# Binding the GerMN domain-containing protein of Treponema vincentii

This site posed a problem of mixed chemistry: a binder had to cover hydrophobic side chains on loops and short helices while accommodating nearby charges and exposed backbone. The target was the GerMN domain-containing protein from Treponema vincentii, and the binder was a 91-residue minibinder. All structures and outcomes here were computed, and none was measured.

Target sequence: MERTLLYFPANDHTVGVEERYLPQLPESEFAVSLVNELLLGPSDHRFLRFADPQLRLRSCFVRDNALYVDLPAQVLTPAVKAPDFYTVYTLLQKNITVNCKHIDSVYVYIDGVPAYQQL

Starting binder: SEKRRVNFLKFFLRLILRILGKAFTPDEKREALEAARKAKTEEEVRALIADLLAKAGARLDPDDPSDRESVMFLDFFQEALEDTSLLFGFN

Here is the predicted structure of the unmutated complex.
């Protein structure tokens, strides 16, 4: 198990930090495990989920030092209190770059449509 | 900047075509993507999006169970077009 710091949005627009113990894995598999752990959500009631509890990744993998994350369309219409999608996007970036030293890019898709890659 | 907003709206348009795809023919999707690729101003892309949403609204039936999820996304997209901060955290 690897002691890992996860960064969640907080209700006051700050960033909260939680500790998790994740499997010791090669970095590409660890990055996928990390994204799934973020979707499981925070334990601290001051922090917000990224998405509804039932939301699952469409795909998630590492290729050529880049992480590819494809989220279902329902990430846009959460029933739970959640941040705007730009905040989801930026905190996914932060969680990966802080915890995965050899991943230099995170490409996010909504239902296969590239988000923000041309911004 | 206008370039950032234009690229943002083009992403929005692609998302509409993907998620509300049942409301459009393949030819309509192709033509919209081509028009979006050529568009250079925020006004141009917003007009394309408004047209797509109007067509989807005329074609999706809120009383048809098979359209219910698409109507939910249509409502979201119409609201987000009016206030893009709801979707992306900025204007």
């Amino acid at each position: 198990m690897e002691r890992t710091l996860l960064y969640f949005p907080a209700n006051d627009h700050t960033v909260g930090v939680e500790e998790r113990y994740l499997p010791q894995l090669p970095e590409s598999e660890f990055a996928v495990s990390l994204v799934n752990e973020l979707l499981l959500g925070p334990s601290d009631h001051r922090f917000l989920r990224f998405a509804d509890p039932q939301l699952r990744l469409r795909s998630c993998f590492v290729r050529d030092n880049a992480l590819y994350v494809d989220l279902p369309a329902q990430v846009l219409t959460p029933a739970v209190k959640a941040p705007d999608f730009y905040t989801v996007y930026t905190l996914l970036q932060k969680n990966i770059t802080v915890n995965c030293k050899h991943i230099d890019s995170v490409y996010v898709y909504i239902d296969g449509v590239p988000a923000y890659q041309q911004l | 900047s206008e370039k950032r907003r234009v690229n943002f709206l083009k992403f929005f348009l692609r998302l509409i075509l993907r998620i509300l795809g049942k409301a459009f023919t393949p030819d309509e999707k192709r033509e919209a993507l081509e028009a979006a690729r050529k568009a250079k101003t925020e006004e141009e892309v917003r007009a394309l999006i408004a047209d797509l949403l109007a067509k989807a609204g005329a074609r999706l039936d809120p009383d048809d169970p098979s359209d219910r999820e698409s109507v939910m996304f249509l409502d979201f997209f119409q609201e987000a077009l009016e206030d893009t901060s709801l979707l992306f955290g900025f204007n």

The binder approached with helix 1 (including positions 7 to 19), helix 4 (including 69 to 76) and its C-terminal loop. Each round altered the incumbent, the best design so far. Residues belong to the binder unless marked as the target's.

## 1. L15->D + R18->Q

L15 packed against target I110 and V113. R18 lay near the like charge of target R58, touched target V113, and held target D111 by a salt bridge and a backbone hydrogen bond. The variant was predicted to bind far less strongly than the incumbent. It had no reliable placement, plausibly because it put a charge against hydrophobic residues and removed an ion pair.

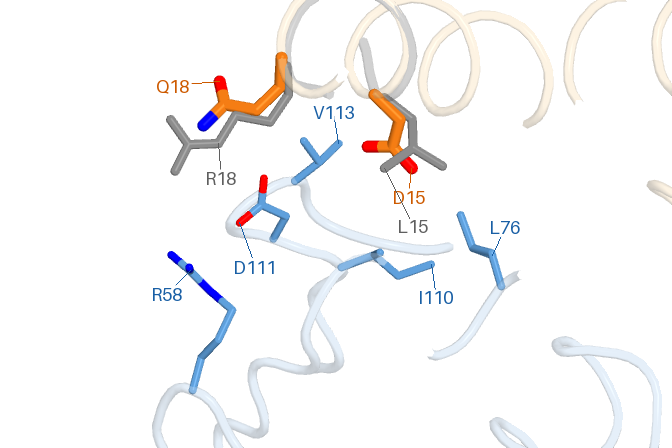
L15->D + R18->Q on the earlier pose near target I110, D111 and V113, with old side chains gray, new ones orange and target residues blue. Each close-up shows one of several predicted models, with close polar atoms joined by dashes; some don't hold up in repeat predictions, and the text doesn't count them.

## 2. F11->Y + R18->H

F11 rested on target V113, P114 and A115, while R18 paired with target D111. With both substitutions introduced, the modelled complex was much weaker. Its geometry was uncertain. Histidine is shorter than arginine and mostly neutral, and tyrosine's hydroxyl may have been awkward to bury.

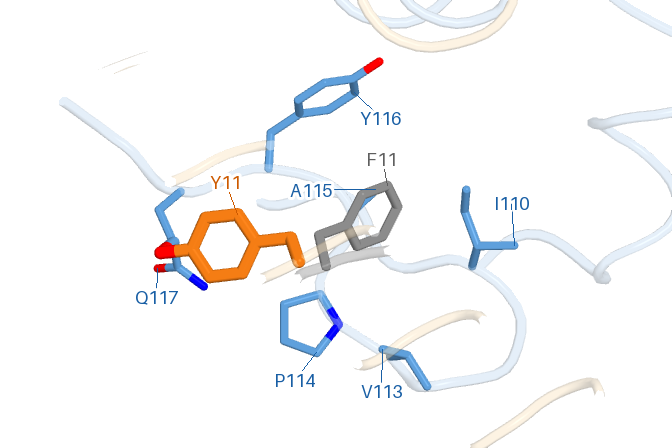
F11->Y beside target V113, P114, A115 and Y116.

## 3. L15->Q + R18->N

L15 covered target I110 and V113, next to R18's salt bridge. Once both became amides, expected affinity was far lower. No dependable arrangement emerged, suggesting that neutral polar groups could not supply the hydrophobic cover, the charge, or both.

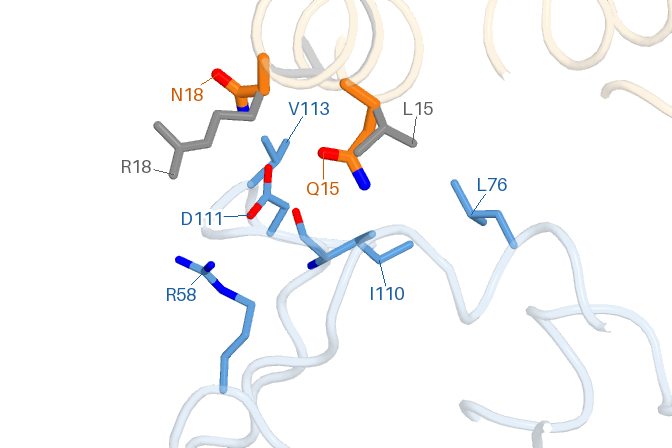
L15->Q + R18->N on the earlier pose near target I110, D111 and V113.

## 4. F11->Y + R18->K

F11 lay along target V113 to A115, and R18 engaged target D111. This variant seemed, in prediction, to bind much less strongly. It could not be placed with confidence. Keeping a positive charge was insufficient here, though either substitution could have been responsible.

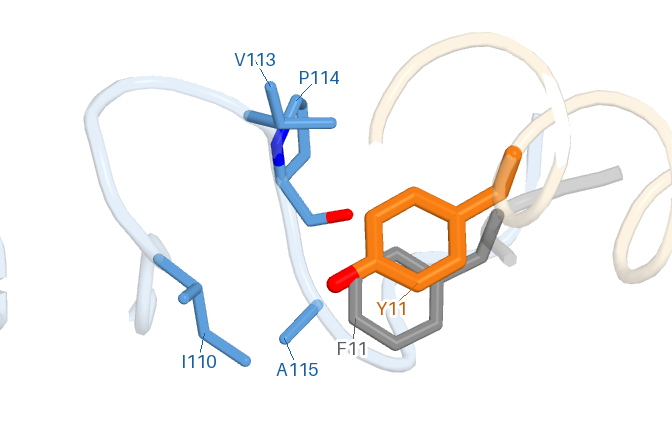
F11->Y near target I110, V113, P114 and A115.

## 5. N7->I + F8->E + R18->N

N7 hydrogen-bonded to the backbone of target Q118, F8 packed against target Y116 and L119, and R18 bridged to target D111. The computed complex was far weaker with these changes. I7 met target Q117, and E8 had no lasting partner. N18 still hydrogen-bonded to target D111 but lacked the salt bridge, one possible cause among the three changes.

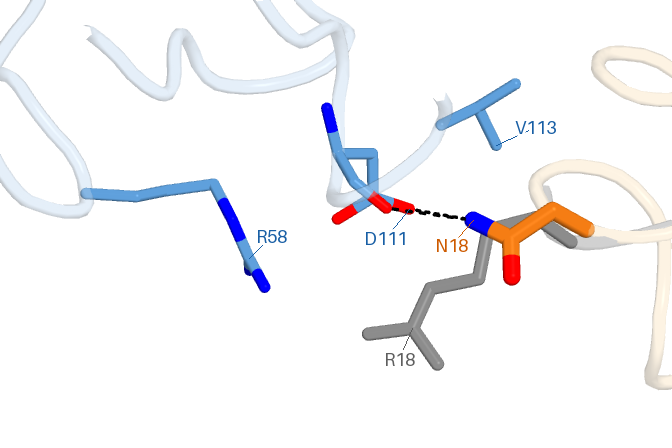
R18->N near target R58, D111 and V113.

## 6. L15->V + E69->A + M72->F

L15 sat against target I110 and V113, E69 hydrogen-bonded to target Q74, and M72 grazed target T77. Predicted affinity fell sharply. With the binding geometry unresolved, the shorter side chain, deleted hydrogen-bonding group and added ring could not be judged separately.

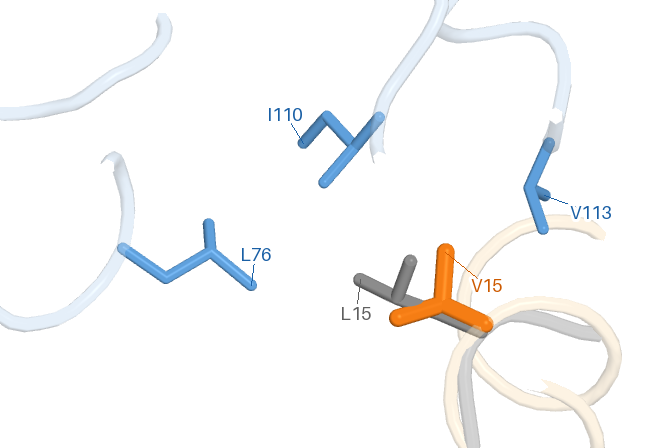
L15->V on the earlier pose near target L76, I110 and V113.

## 7. M72->T + F90->P

M72 only brushed target T77, as F90 did target Y86. The variant was predicted to bind more strongly and became the incumbent. T72 remained marginal and P90 made no consistent contact, while F11 gained target Y116. The gain may have been indirect, since the new side chains' contacts did not explain it.

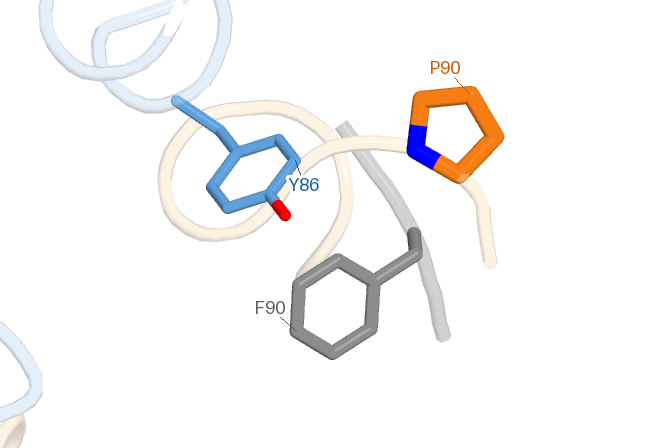
F90->P near target Y86.

## 8. R14->W + E69->V

R14 skimmed target V113, and E69 hydrogen-bonded to target Q74. When these substitutions were introduced, the modelled complex was much weaker. W14 packed against target V113, P114 and L119, but V69 lost contact and F73 left target Q74. The extra packing perhaps could not offset a loosened helix 4.

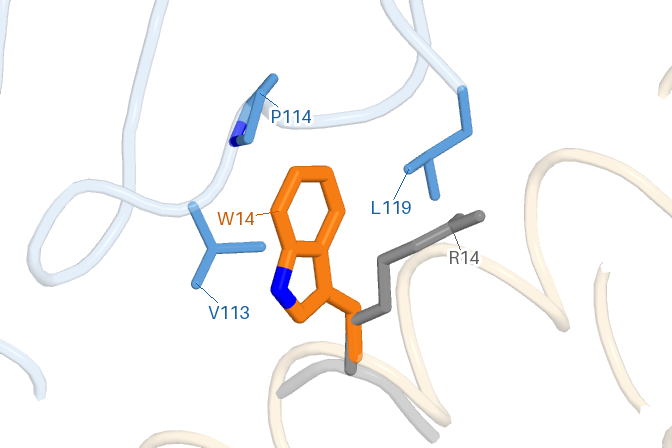
R14->W against target V113, P114 and L119.

## 9. F73->H + F76->P

F73 covered target A73, Q74 and T77, and F76 covered target L76 and T77. Expected affinity dropped steeply. H73 made only glancing contacts, P76 kept just target T77, and other contacts rearranged across the interface. Proline probably distorted helix 4, compounding the loss of two hydrophobic rings.

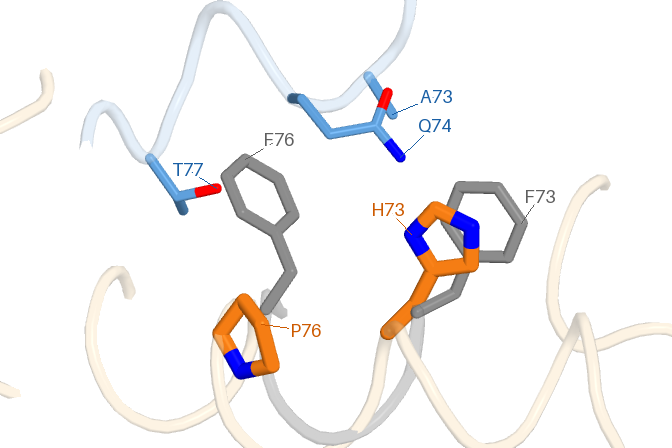
F73->H + F76->P near target A73, Q74 and T77, with the old binder laid onto the new pose.

## 10. L15->V + F73->T

L15 contacted target I110 and V113, while F73 lay across target A73, Q74 and T77. Predicted binding was far poorer than the incumbent's. No trustworthy placement resulted. Both replacements are smaller and beta-branched, so both helices may have lost reach and stability.

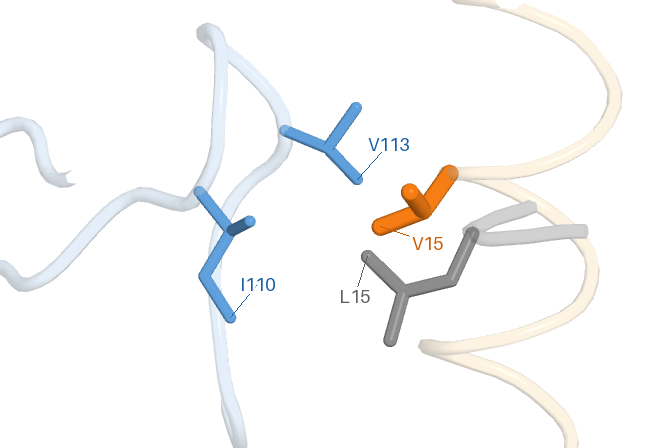
L15->V near target I110 and V113.

## 11. L15->V + S85->I

L15 packed against target I110 and V113, and S85 lightly touched target D84. The computed complex was weaker with this pair. V15 kept both partners and I85 stayed peripheral, but F11 lost target Y116 and R18 lost its packing against target D111. Despite new contacts elsewhere, the shorter valine may have reseated helix 1 unfavorably.

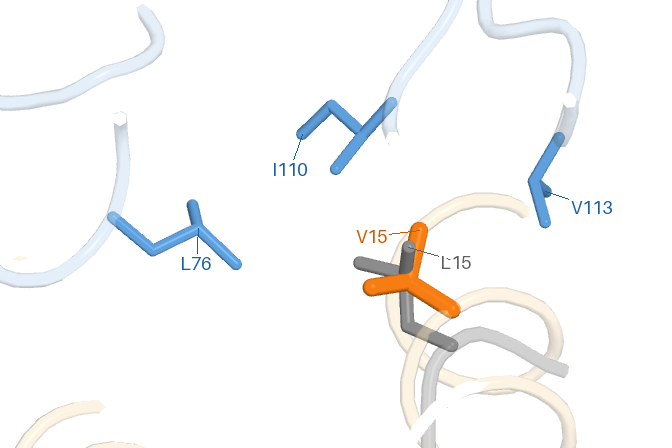
L15->V near target L76, I110 and V113.

## 12. F73->L + L87->M

F73 spanned target A73, Q74 and T77, and L87 made a backbone hydrogen bond to target Y116. With both replaced, predicted affinity was lower. M87 kept that bond and reached target L76, whereas L73 only grazed the surface. Losing the broad ring was the likelier cost.

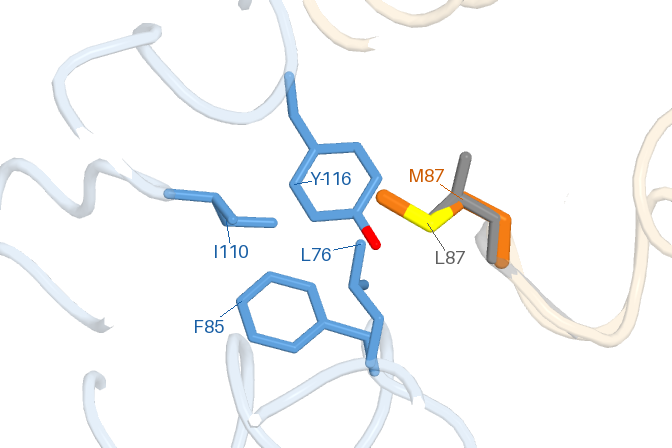
L87->M near target L76, F85, I110 and Y116.

## 13. L15->M + R18->A

L15 covered target I110 and V113, and R18 gripped target D111. The variant was computed to bind far less strongly. M15 retained leucine's contacts and added target L76, but A18 merely brushed target V113. That pointed to the missing arginine, without isolating it.

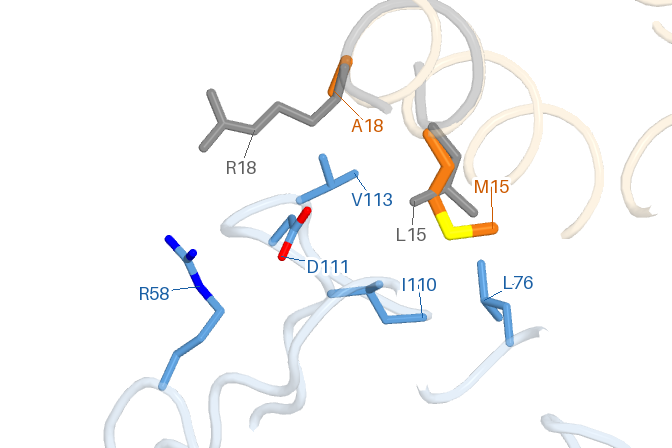
L15->M + R18->A near target L76, I110, D111 and V113.

## 14. F11->A + R14->K

F11 lay along target V113 to Y116 and touched target L119, while R14 skimmed target V113. These changes gave a weaker modelled complex. K14 was similarly marginal, and A11 only grazed target V113 and P114. Removing the ring probably left this loop poorly covered.

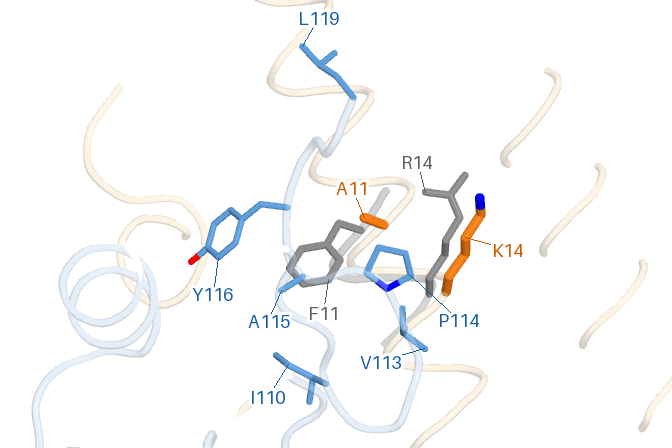
F11->A + R14->K beside target V113, P114, A115 and Y116.

## 15. F8->E + T72->K + L87->M

F8 packed against target Y116, T72 brushed target T77, and L87 made its backbone hydrogen bond to target Y116. Once all three substitutions were in the sequence, expected affinity was higher, and the variant became the incumbent.

E8 and K72 made only light contact. M87 kept the hydrogen bond, added a backbone bond with target Y86, and packed against target L76 and F85, while F77 also reached target L76. Flexible methionine plausibly suited this hydrophobic patch, although the credit belonged to the set.

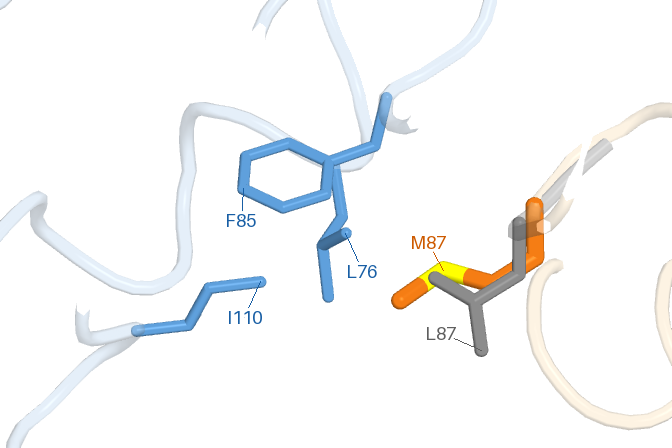
L87->M near target L76, F85 and I110.

## 16. N7->I + F73->Y

N7 by now only grazed target L119, and F73 packed against target A73, Q74 and T77. The variant was predicted to bind far more strongly and took over as the incumbent.

I7 packed along target Y116, Q117 and Q118. Y73 stayed against target A73 and T77 and hydrogen-bonded to the backbone of target Q74. Elsewhere some contacts disappeared, while L86 gained a backbone bond with target F85 and P90 met target Y86. Both added hydrophobic cover and a ring with a paired hydroxyl could have helped.

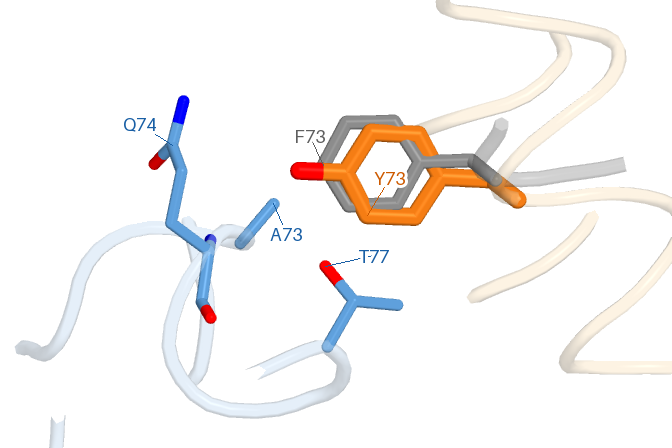
F73->Y near target A73, Q74 and T77.

## 17. F11->Y + R18->K + F88->N

F11 covered target I110 and V113 to Y116, R18 held target D111, and F88 brushed target Y86. The modelled complex was much weaker with these substitutions. Its arrangement was unreliable, as in round 4, suggesting that the intervening gains could not rescue the Y11 and K18 combination.

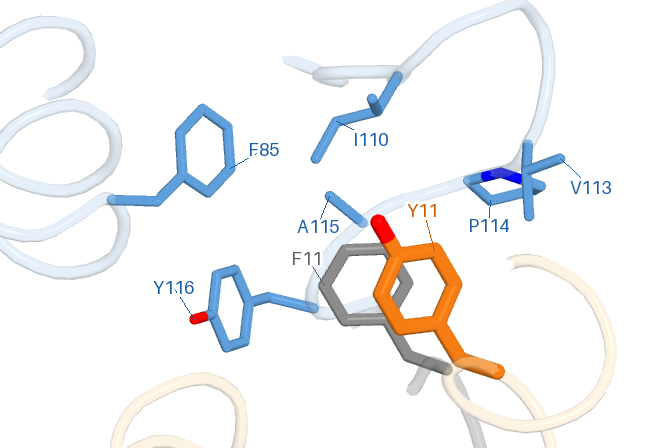
F11->Y near target I110 and V113 to Y116.

## 18. R18->K + L86->V + M87->F

R18 paired with target D111, L86 shared a backbone bond with target F85, and M87 packed against target L76 and F85. Predicted affinity was far lower after the changes.

K18 kept the salt bridge and backbone bond but no longer packed against target D111. V86 lost its bond, F87 bonded instead to the backbone of target F85 and Y86, and P90 left target Y86. Lysine's smaller head group or the shifted loop may have been responsible.

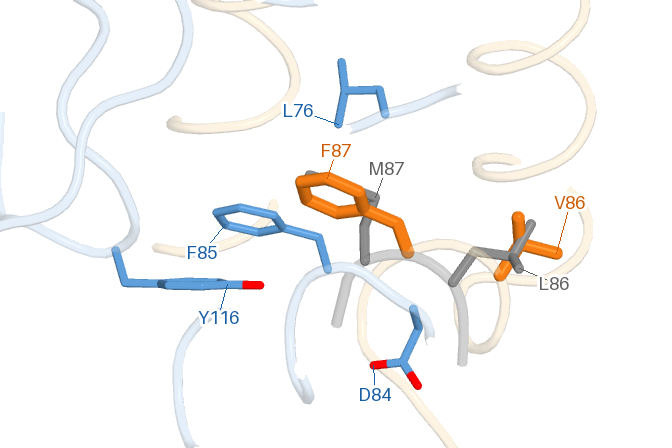
L86->V + M87->F near target L76, D84, F85 and Y116.

## What this target wants

The best design came from round 16 and carried N7->I + F8->E + M72->K + F73->Y + L87->M + F90->P. It was predicted to bind far more strongly than the start, with a confidently modelled interface.

Final binder: SEKRRVIELKFFLRLILRILGKAFTPDEKREALEAARKAKTEEEVRALIADLLAKAGARLDPDDPSDRESVKYLDFFQEALEDTSLMFGPN

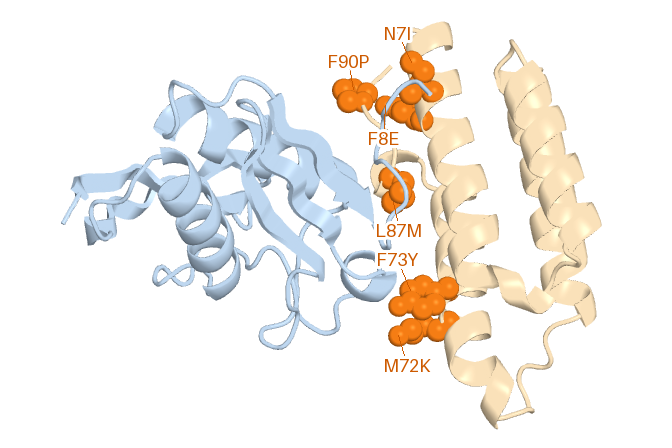
The final complex, with the target pale blue, the binder pale orange and side chains changed from the start as orange spheres.

On helix 1, the predictions favored phenylalanine at 11 along target V113 to Y116, leucine at 15 against target I110 and V113, and arginine at 18 for target D111. Every variant replacing R18 fared far worse, even with lysine. Isoleucine at 7 appeared in the largest gain, and position 8 could accept glutamate.

On helix 4, they favored aromatic rings at 73 and 76 over target A73, L76 and T77, with tyrosine at 73 adding a backbone hydrogen bond. In the C-terminal loop, they favored methionine at 87 against target L76 and F85, alongside backbone pairing at 86.

The predictions argued against polar or shorter side chains at 15, tyrosine or alanine at 11, smaller residues at 73, and proline at 76. Because every round combined substitutions, each of these preferences remained an inference.